Biochemist: What stands out at this site on Pal, the peptidoglycan-associated lipoprotein from Thermodesulfobacteriota?

Structural biologist: A phenylalanine in a loop, offering its ring and backbone to a helical minibinder. Every structure and binding effect we discuss is a computed best guess, and none is a measurement.

Biochemist: Here is the target sequence: MQSTPAPEPRSLTESEIREQQRKQVQREVGNMIFFAFNSYELTPESRNILSTKADSLKKYSLFNLVIEGHCDERGTSEYNLALGERRAKASQQFLNHLGVAGERLTVVSCGKERPQDTGHSEAAWSKNRRDEFKIQN

And the starting binder: GYFLRRLERMMERFYRAFLRLIEENPNLSLDEFMEFNNKIAAEFQEFIKEARSSGVSEEEIEFLEEKFLDLSDFKFEIFKEAKRRRAAQ

Predicted structure:
């Protein structure tokens, strides 16, 4: 009876280690925060989530963050672009207050153009009023 | 109804305050406009909480929210026009 030996794990290259770290940091910072109708106020829950992201970003200082602001479908596209920018800026300012350098934080507004849920009710709209967080190396 | 009439009075007050803001601040920035609108939105959120606690249907809540958004869009157009006129001077 013969068996095939398991392949030996090889050393990770520096590129592979960085990619593993990027994936880990993305998991730590990727959960969304949500907003009430026509608001960019951070709720206590959102502040807690952002505090955890700040800890991770300070631990992994080589990674930058893109913050995308999003809106529900209601209102004009131009107005929602401005509201989305304020939502993303609210997160940026809070992370900066917690010690994440501003040059590591990029703000983008998507307005109402990228819905998480395309429905036409509060159930969908509450999922769309959000910030998304994406690691950029 | 009762909440619609209250909303109309609230929106008239917001609009007059907005016109005063524009008049008193000829170089009003987008950030300052959005900050004013955020304060107005906070008052509206408290109004909506009261309406919900009073049993107002979600359909009527959506109607009230639509009216608030119409005013927000209208104020935004006024803000942009004021800014364009300054740039043309």
């Amino acid at each position: 009876m013969q068996s095939t030996p398991a392949p030996e794990p090889r050393s990770l290259t520096e590129s592979e280690i960085r990619e593993q770290q990027r994936k880990q940091v993305q998991r730590e910072v990727g959960n969304m925060i949500f907003f009430a109708f026509n608001s960019y106020e951070l709720t206590p829950e959102s502040r807690n989530i952002l505090s955890t992201k700040a800890d991770s970003l300070k631990k992994y200082s080589l990674f930058n963050l893109v913050i995308e602001g999003h809106c529900d479908e209601r209102g004009t596209s131009e107005y929602n672009l401005a509201l989305g920018e304020r939502r993303a800026k609210a997160s940026q300012q809070f992370l900066n207050h917690l010690g994440v350098a501003g040059e590591r934080l990029t703000v983008v507004s998507c307005g109402k153009e990228r819905p998480q849920d395309t429905g036409h009710s509060e159930a969908a709209w509450s999922k769309n009023r959000r910030d998304e967080f994406k690691i950029q190396n | 109804g009762y909440f619609l009439r209250r909303l109309e009075r609230m929106m008239e007050r917001f609009y007059r305050a907005f016109l005063r803001l524009i008049e008193e601040n000829p170089n009003l920035s987008l950030d300052e406009f959005m900050e004013f609108n955020n304060k107005i939105a906070a008052e509206f959120q408290e109004f909506i909480k009261e309406a919900r606690s009073s049993g107002v249907s979600e359909e009527e809540i959506e109607f009230l929210e639509e009216k608030f958004l119409d005013l927000s869009d209208f104020k935004f157009e006024i803000f942009k026009e004021a800014k364009r006129r300054r740039a043309a001077q």

How do they meet?

Structural biologist: The binder's second and third helices cover the target's loops around Phe37 and Arg74, and a helix bearing Glu78, Tyr79 and Arg86. Each mutant is compared with the parent sequence, meaning the best binder so far.

Biochemist: What does E65V do, in the binder's third helix?

Structural biologist: It brings a large predicted loss. Binder Glu65 lies against the target's Phe37 and forms a salt bridge with Arg74, despite the like charge of target Glu122 nearby. With valine, the binder cannot be placed reliably. Losing that charge pair is a plausible cause.

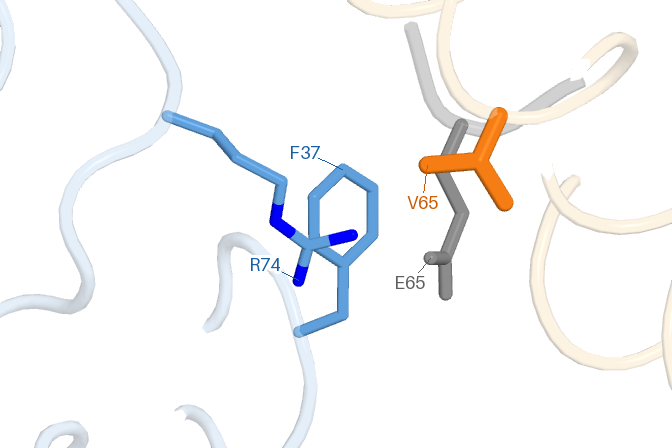
E65V beside target Phe37 and Arg74, with the old side chain gray, the new one orange and target residues blue. Only one of the repeated predictions is pictured each time, with dashes for its possible hydrogen bonds; a bond that most other predictions lack is treated as absent in the text.

Biochemist: And L69F, a turn further along?

Structural biologist: Computed binding goes down sharply. Leucine touches the target's Phe37 and Arg74, and phenylalanine adds Asn38, Gly75 and Tyr79. However, binder Gln45 loses its hydrogen bond to the target's Phe37 backbone, and binder Ser72 leaves target Tyr79. The rigid ring may displace its neighbours.

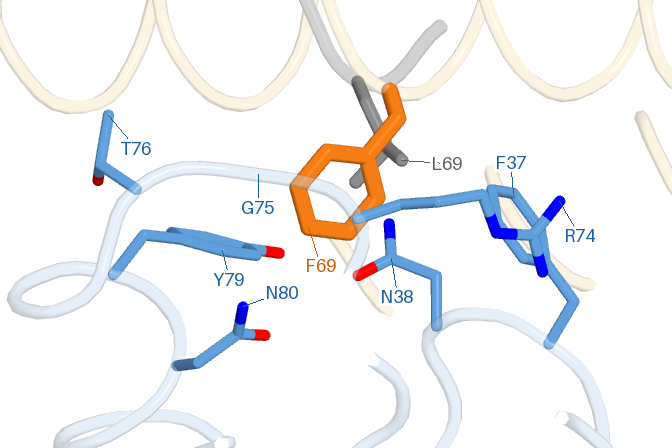
L69F among target Phe37, Asn38, Arg74, Gly75 and Tyr79.

Biochemist: What about E65D+F76M?

Structural biologist: The pair is predicted to be strongly deleterious, with no dependable binding mode. Aspartate keeps the charge but may be too short for the target's Arg74. Methionine replaces a ring that rests against target Glu78 and Tyr79. Either could be responsible.

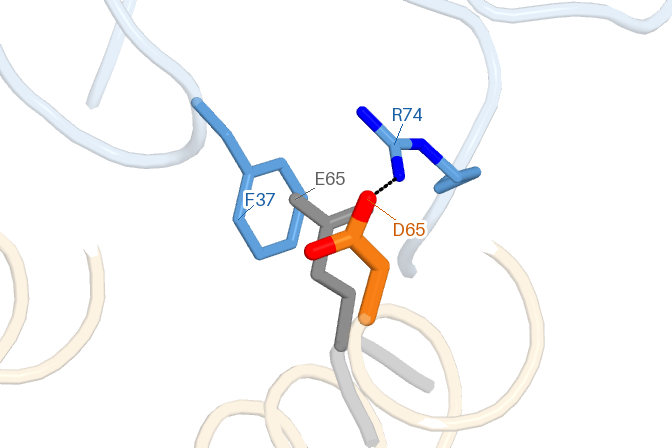
E65D with target Phe37 and Arg74.

Biochemist: How does N38D fare, in the binder's second helix?

Structural biologist: The modelled interaction gets weaker. The asparagine touches target Tyr40 and hydrogen-bonds to Glu41. Aspartate gains a hydrogen bond to Tyr40 and a salt bridge with target Arg86, but gives up Glu41, while binder Phe68 loses the target's Asn38. A neutral amide probably suits the acidic Glu41 better than another carboxylate does.

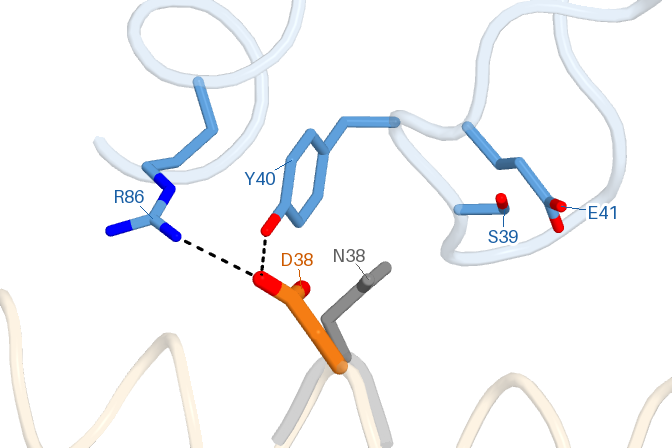
N38D near target Ser39, Tyr40, Glu41 and Arg86.

Biochemist: And K80R, in the third helix?

Structural biologist: That is predicted to be neutral. The lysine lies along the target's Glu78 and forms a salt bridge with it, whereas arginine only grazes it. This charge pair seems to contribute little, and the parent keeps lysine.

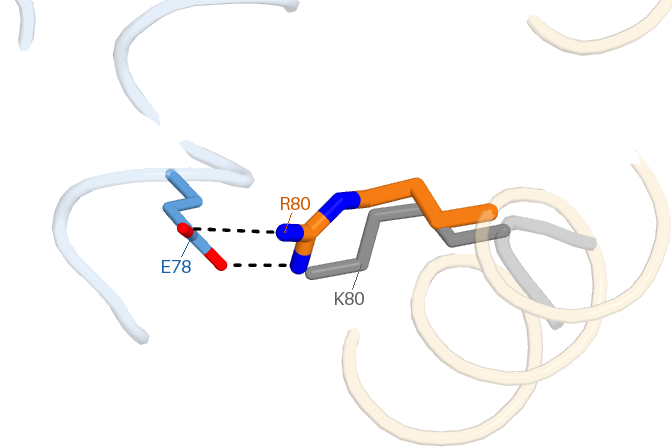
K80R beside target Glu78.

Biochemist: What happens with F44Y+F76M?

Structural biologist: Affinity is expected to fall greatly, and the complex becomes uncertain. Tyrosine adds a hydroxyl where binder Phe44 meets the target's Phe37, and methionine again removes the ring next to target Glu78 and Tyr79. F76M is common to both such pairs, which makes it suspect, but neither isolates it.

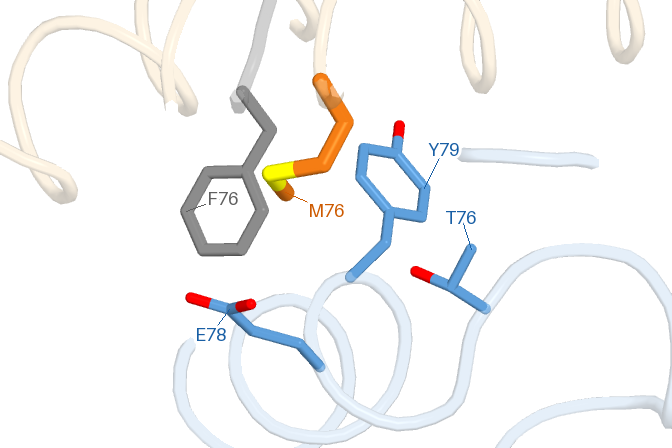
F76M with target Thr76, Glu78 and Tyr79.

Biochemist: What of Q45N, in the second helix?

Structural biologist: It gives a large predicted gain and becomes the parent sequence. Both amides hydrogen-bond to the backbone of target Phe37. Elsewhere, binder Met34 loses a backbone hydrogen bond to target Tyr40, and binder Ser72 loses contact with target Tyr79, so the contacts don't explain the gain. Perhaps the shorter side chain holds the loop with less flexibility to give up.

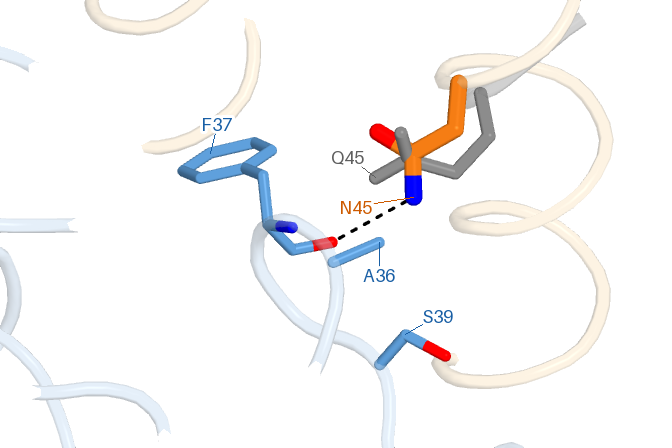
Q45N beside target Ala36, Phe37 and Ser39.

Biochemist: And S54A, further along that helix?

Structural biologist: Computed binding is essentially unchanged. Neither serine nor alanine makes lasting contact with the target, so the hydroxyl has no interface role to lose. Serine stays.

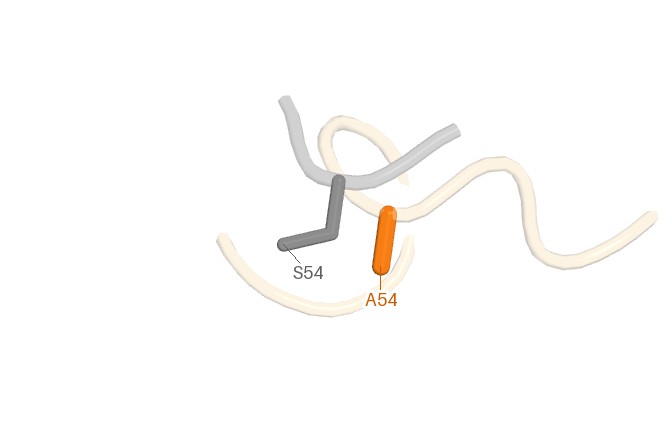
S54A, with no target residue close enough to draw.

Biochemist: How about E62I+D73E, both in the third helix?

Structural biologist: Together they are predicted to be neutral. Isoleucine touches the target's Trp125, as glutamate does. Binder Asp73 only brushes target Gly75 and Thr76 in this parent, while the longer glutamate lies against both, reaches Tyr79 and hydrogen-bonds to the Thr76 backbone.

Binder Ser72 gains a hydrogen bond to target Asn38, and binder Leu69 exchanges target Phe37 for Gly75 and Tyr79, which binder Met34 lets go. Gains and losses may cancel, and the parent stands.

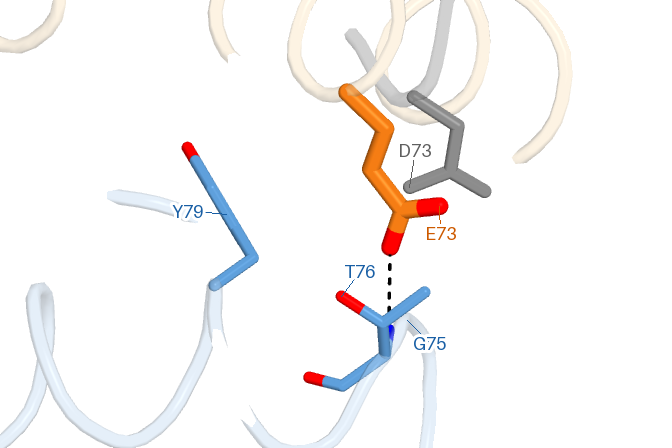
D73E against target Gly75, Thr76 and Tyr79.

Biochemist: And A41T+D73V?

Structural biologist: This mutant is expected to enhance affinity, and it becomes the parent sequence, retaining Q45N. Binder Ala41, in the second helix, simply touches target Asn38. Threonine adds a hydrogen bond to it and reaches target Ser39. Valine replaces a scarcely engaged acid with a nonpolar group against target Tyr79.

Binder Leu69 also gains target Gly75 and Tyr79, and binder Ser72 hydrogen-bonds to target Asn38, though binder Met34 loses Tyr79 and binder Phe68 loses Asn38. Both substitutions make chemical sense, but I can't divide the credit.

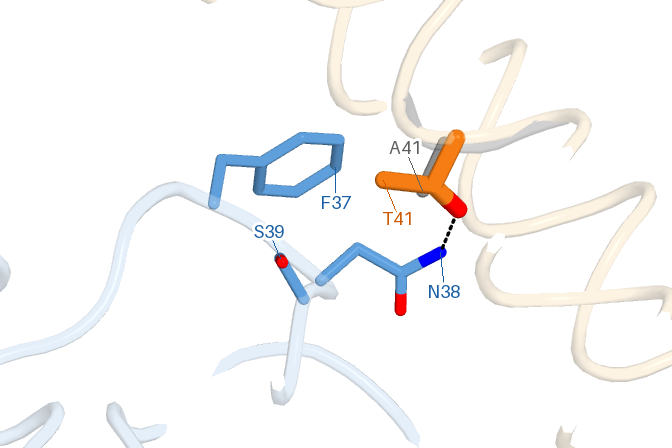
A41T beside target Phe37, Asn38 and Ser39.

Biochemist: What does L30K+L69P do?

Structural biologist: The modelled interaction gets far weaker, and no trustworthy arrangement emerges. Binder Leu30 has no persistent target contact, but binder Leu69 now touches the target's Phe37, Arg74, Gly75 and Tyr79. Proline lacks the amide hydrogen a helix needs and probably distorts this central stretch, although lysine could contribute.

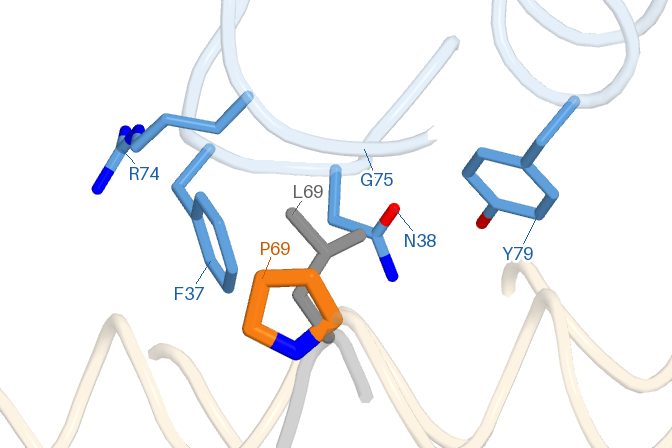
L69P laid onto the parent's pose, with target Phe37, Asn38, Arg74, Gly75 and Tyr79.

Biochemist: And M34P, in the second helix?

Structural biologist: That is predicted to be deleterious. Methionine spans the target's Ala82, Leu83 and Arg86. Proline keeps Arg86 and picks up Tyr40, and binder Leu30 gains a backbone hydrogen bond to Arg86. Those apparently don't repay leaving the nonpolar Ala82 and Leu83, and proline may also strain the helix.

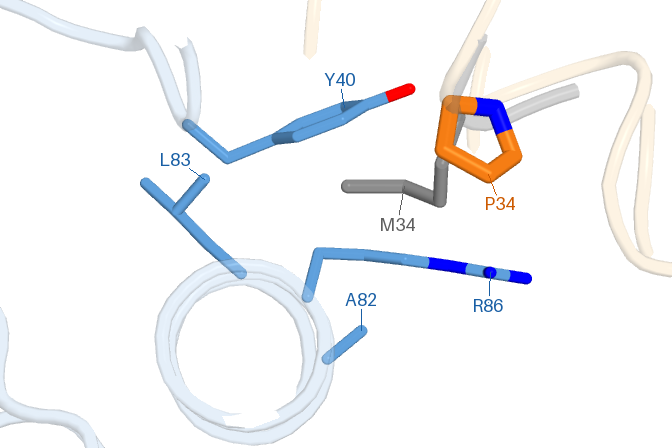
M34P with target Tyr40, Ala82, Leu83 and Arg86.

Biochemist: What about L30Q?

Structural biologist: There is no real predicted gain or loss. Glutamine skims the target's Ala82 and Glu85, where leucine has no stable contact. Binder Asp31 gains a salt bridge with target Lys89, while binder Lys80 lies less closely against target Glu78. These look like minor shifts at the rim, so leucine stays.

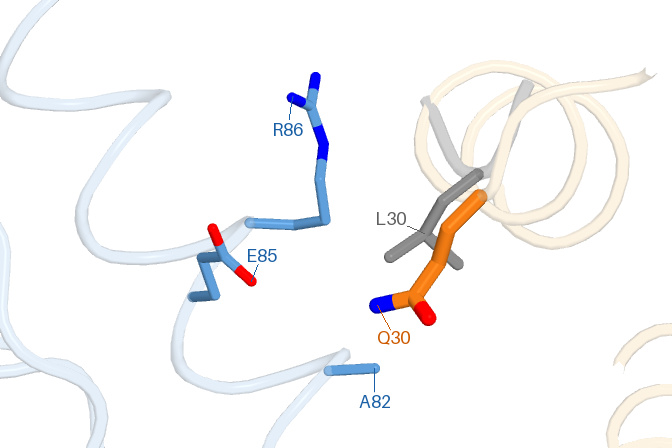
L30Q near target Ala82, Glu85 and Arg86.

Biochemist: And L30I+L69M?

Structural biologist: Computed binding holds level, so the parent stays. Isoleucine hardly reaches target Ala82. Methionine keeps all of Leu69's target partners and adds Asn38, while binder Val73 gains target Gly75 and Thr76. Methionine touches the same residues as phenylalanine does in L69F, so flexibility may be what lets it fit, though the parents differ.

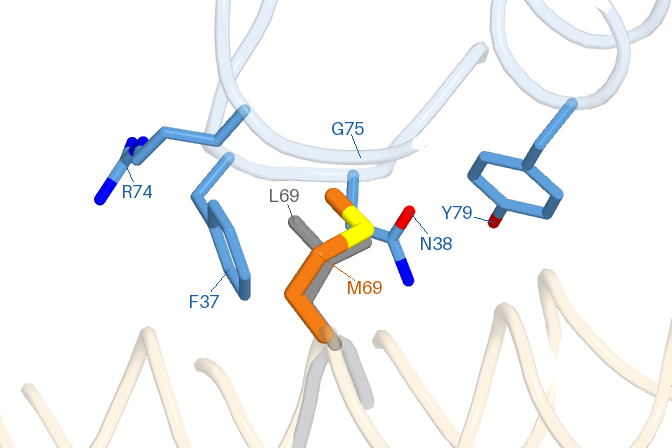
L69M among target Phe37, Asn38, Arg74, Gly75 and Tyr79.

Biochemist: How does D31V+E35K come out, in the second helix?

Structural biologist: Affinity is expected to stay about the same, and neither is kept. Valine trades the salt bridge with target Arg86 for simple packing against it. Lysine, like the glutamate it replaces, only brushes target Tyr40. That salt bridge appears dispensable, at least in this combination.

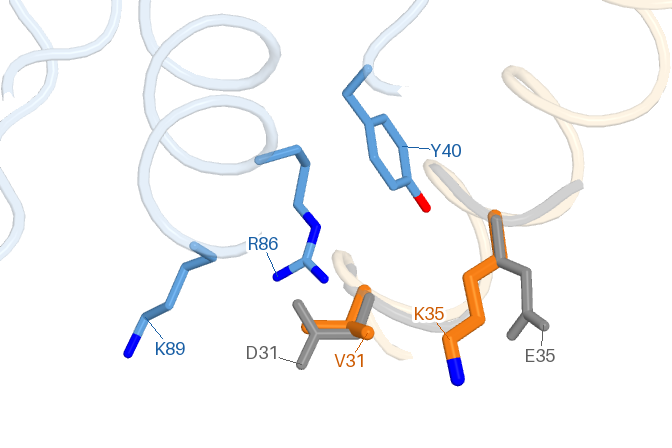
D31V+E35K with target Tyr40, Arg86 and Lys89.

Biochemist: And N38I+E65I?

Structural biologist: Computed binding goes down steeply. In this parent, binder Asn38 hydrogen-bonds to the target's Ser39, Glu41 and Tyr40 backbone, whereas isoleucine merely touches Glu41. Binder Ile65 keeps target Phe37 but cannot form the salt bridge with Arg74.

Binder Asn45 also loses its bond to the target backbone, binder Thr41 leaves target Ser39, and binder Met34 exchanges target Ala82 for Tyr40. Stripping polar partners from both loops probably explains the loss, though each substitution's share is unknown.

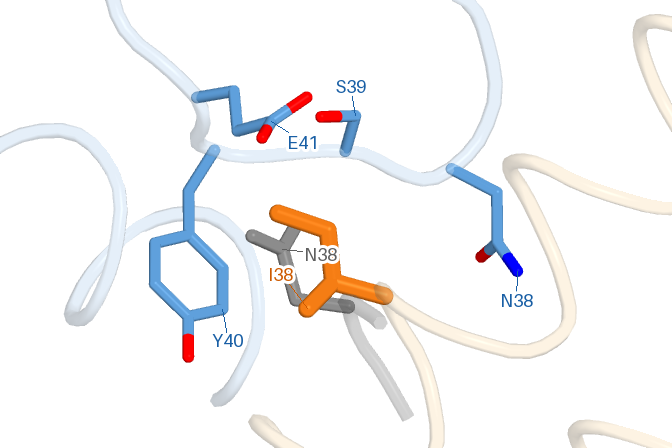
N38I beside target Asn38, Ser39, Tyr40 and Glu41.

Biochemist: What about E58Q, in the third helix?

Structural biologist: It is predicted to be neutral and isn't carried forward. Both side chains only graze the target's Glu122, so there is presumably little repulsion to relieve.

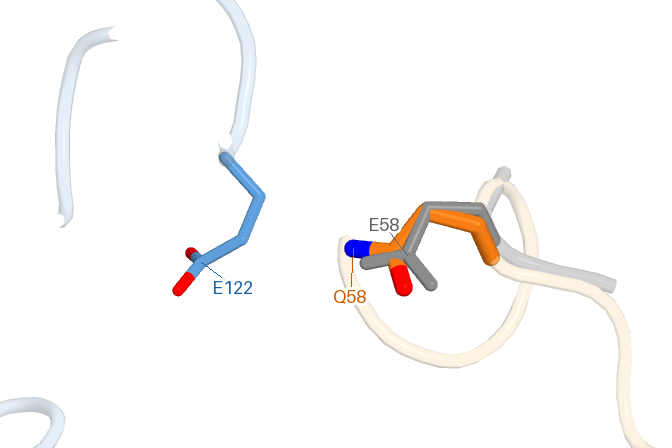
E58Q near target Glu122.

Biochemist: Which binder comes out best overall?

Structural biologist: The one carrying A41T+Q45N+D73V. It has a confidently modelled interface and a large predicted gain over the start.

Its sequence is: GYFLRRLERMMERFYRAFLRLIEENPNLSLDEFMEFNNKITAEFNEFIKEARSSGVSEEEIEFLEEKFLDLSVFKFEIFKEAKRRRAAQ

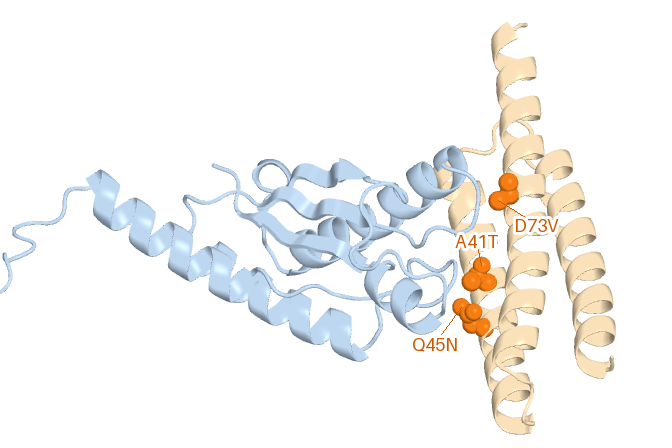
The final complex, with the target pale blue, the binder pale orange and side chains that differ from the start as orange spheres.

Biochemist: So what does this target want from a binder?

Structural biologist: The predictions favor compact polar side chains along the target loop from Phe37 to Glu41: binder Asn45 for the backbone, Asn38 for its hydrogen bonds, and Thr41, which is supported only together with Val73. They also favor binder Glu65, with the charge and reach for target Arg74.

Around these, the preferred binder is nonpolar. Its Phe44 and Phe68 meet target Phe37, its Val73 and Phe76 meet target Tyr79, and leucine or perhaps methionine at 69 bridges those target rings. Binder Met34 covers target Ala82 and Leu83.

The predictions argue against proline in the contacting helices, phenylalanine at binder position 69, an acid at 38, and shortening or removing the acid at 65. Binder positions 30, 31, 35, 54, 58, 62 and 80 look more tolerant. Extra contacts alone bring no dependable predicted gain, especially when they cost hydrogen bonds to the target's Phe37 loop.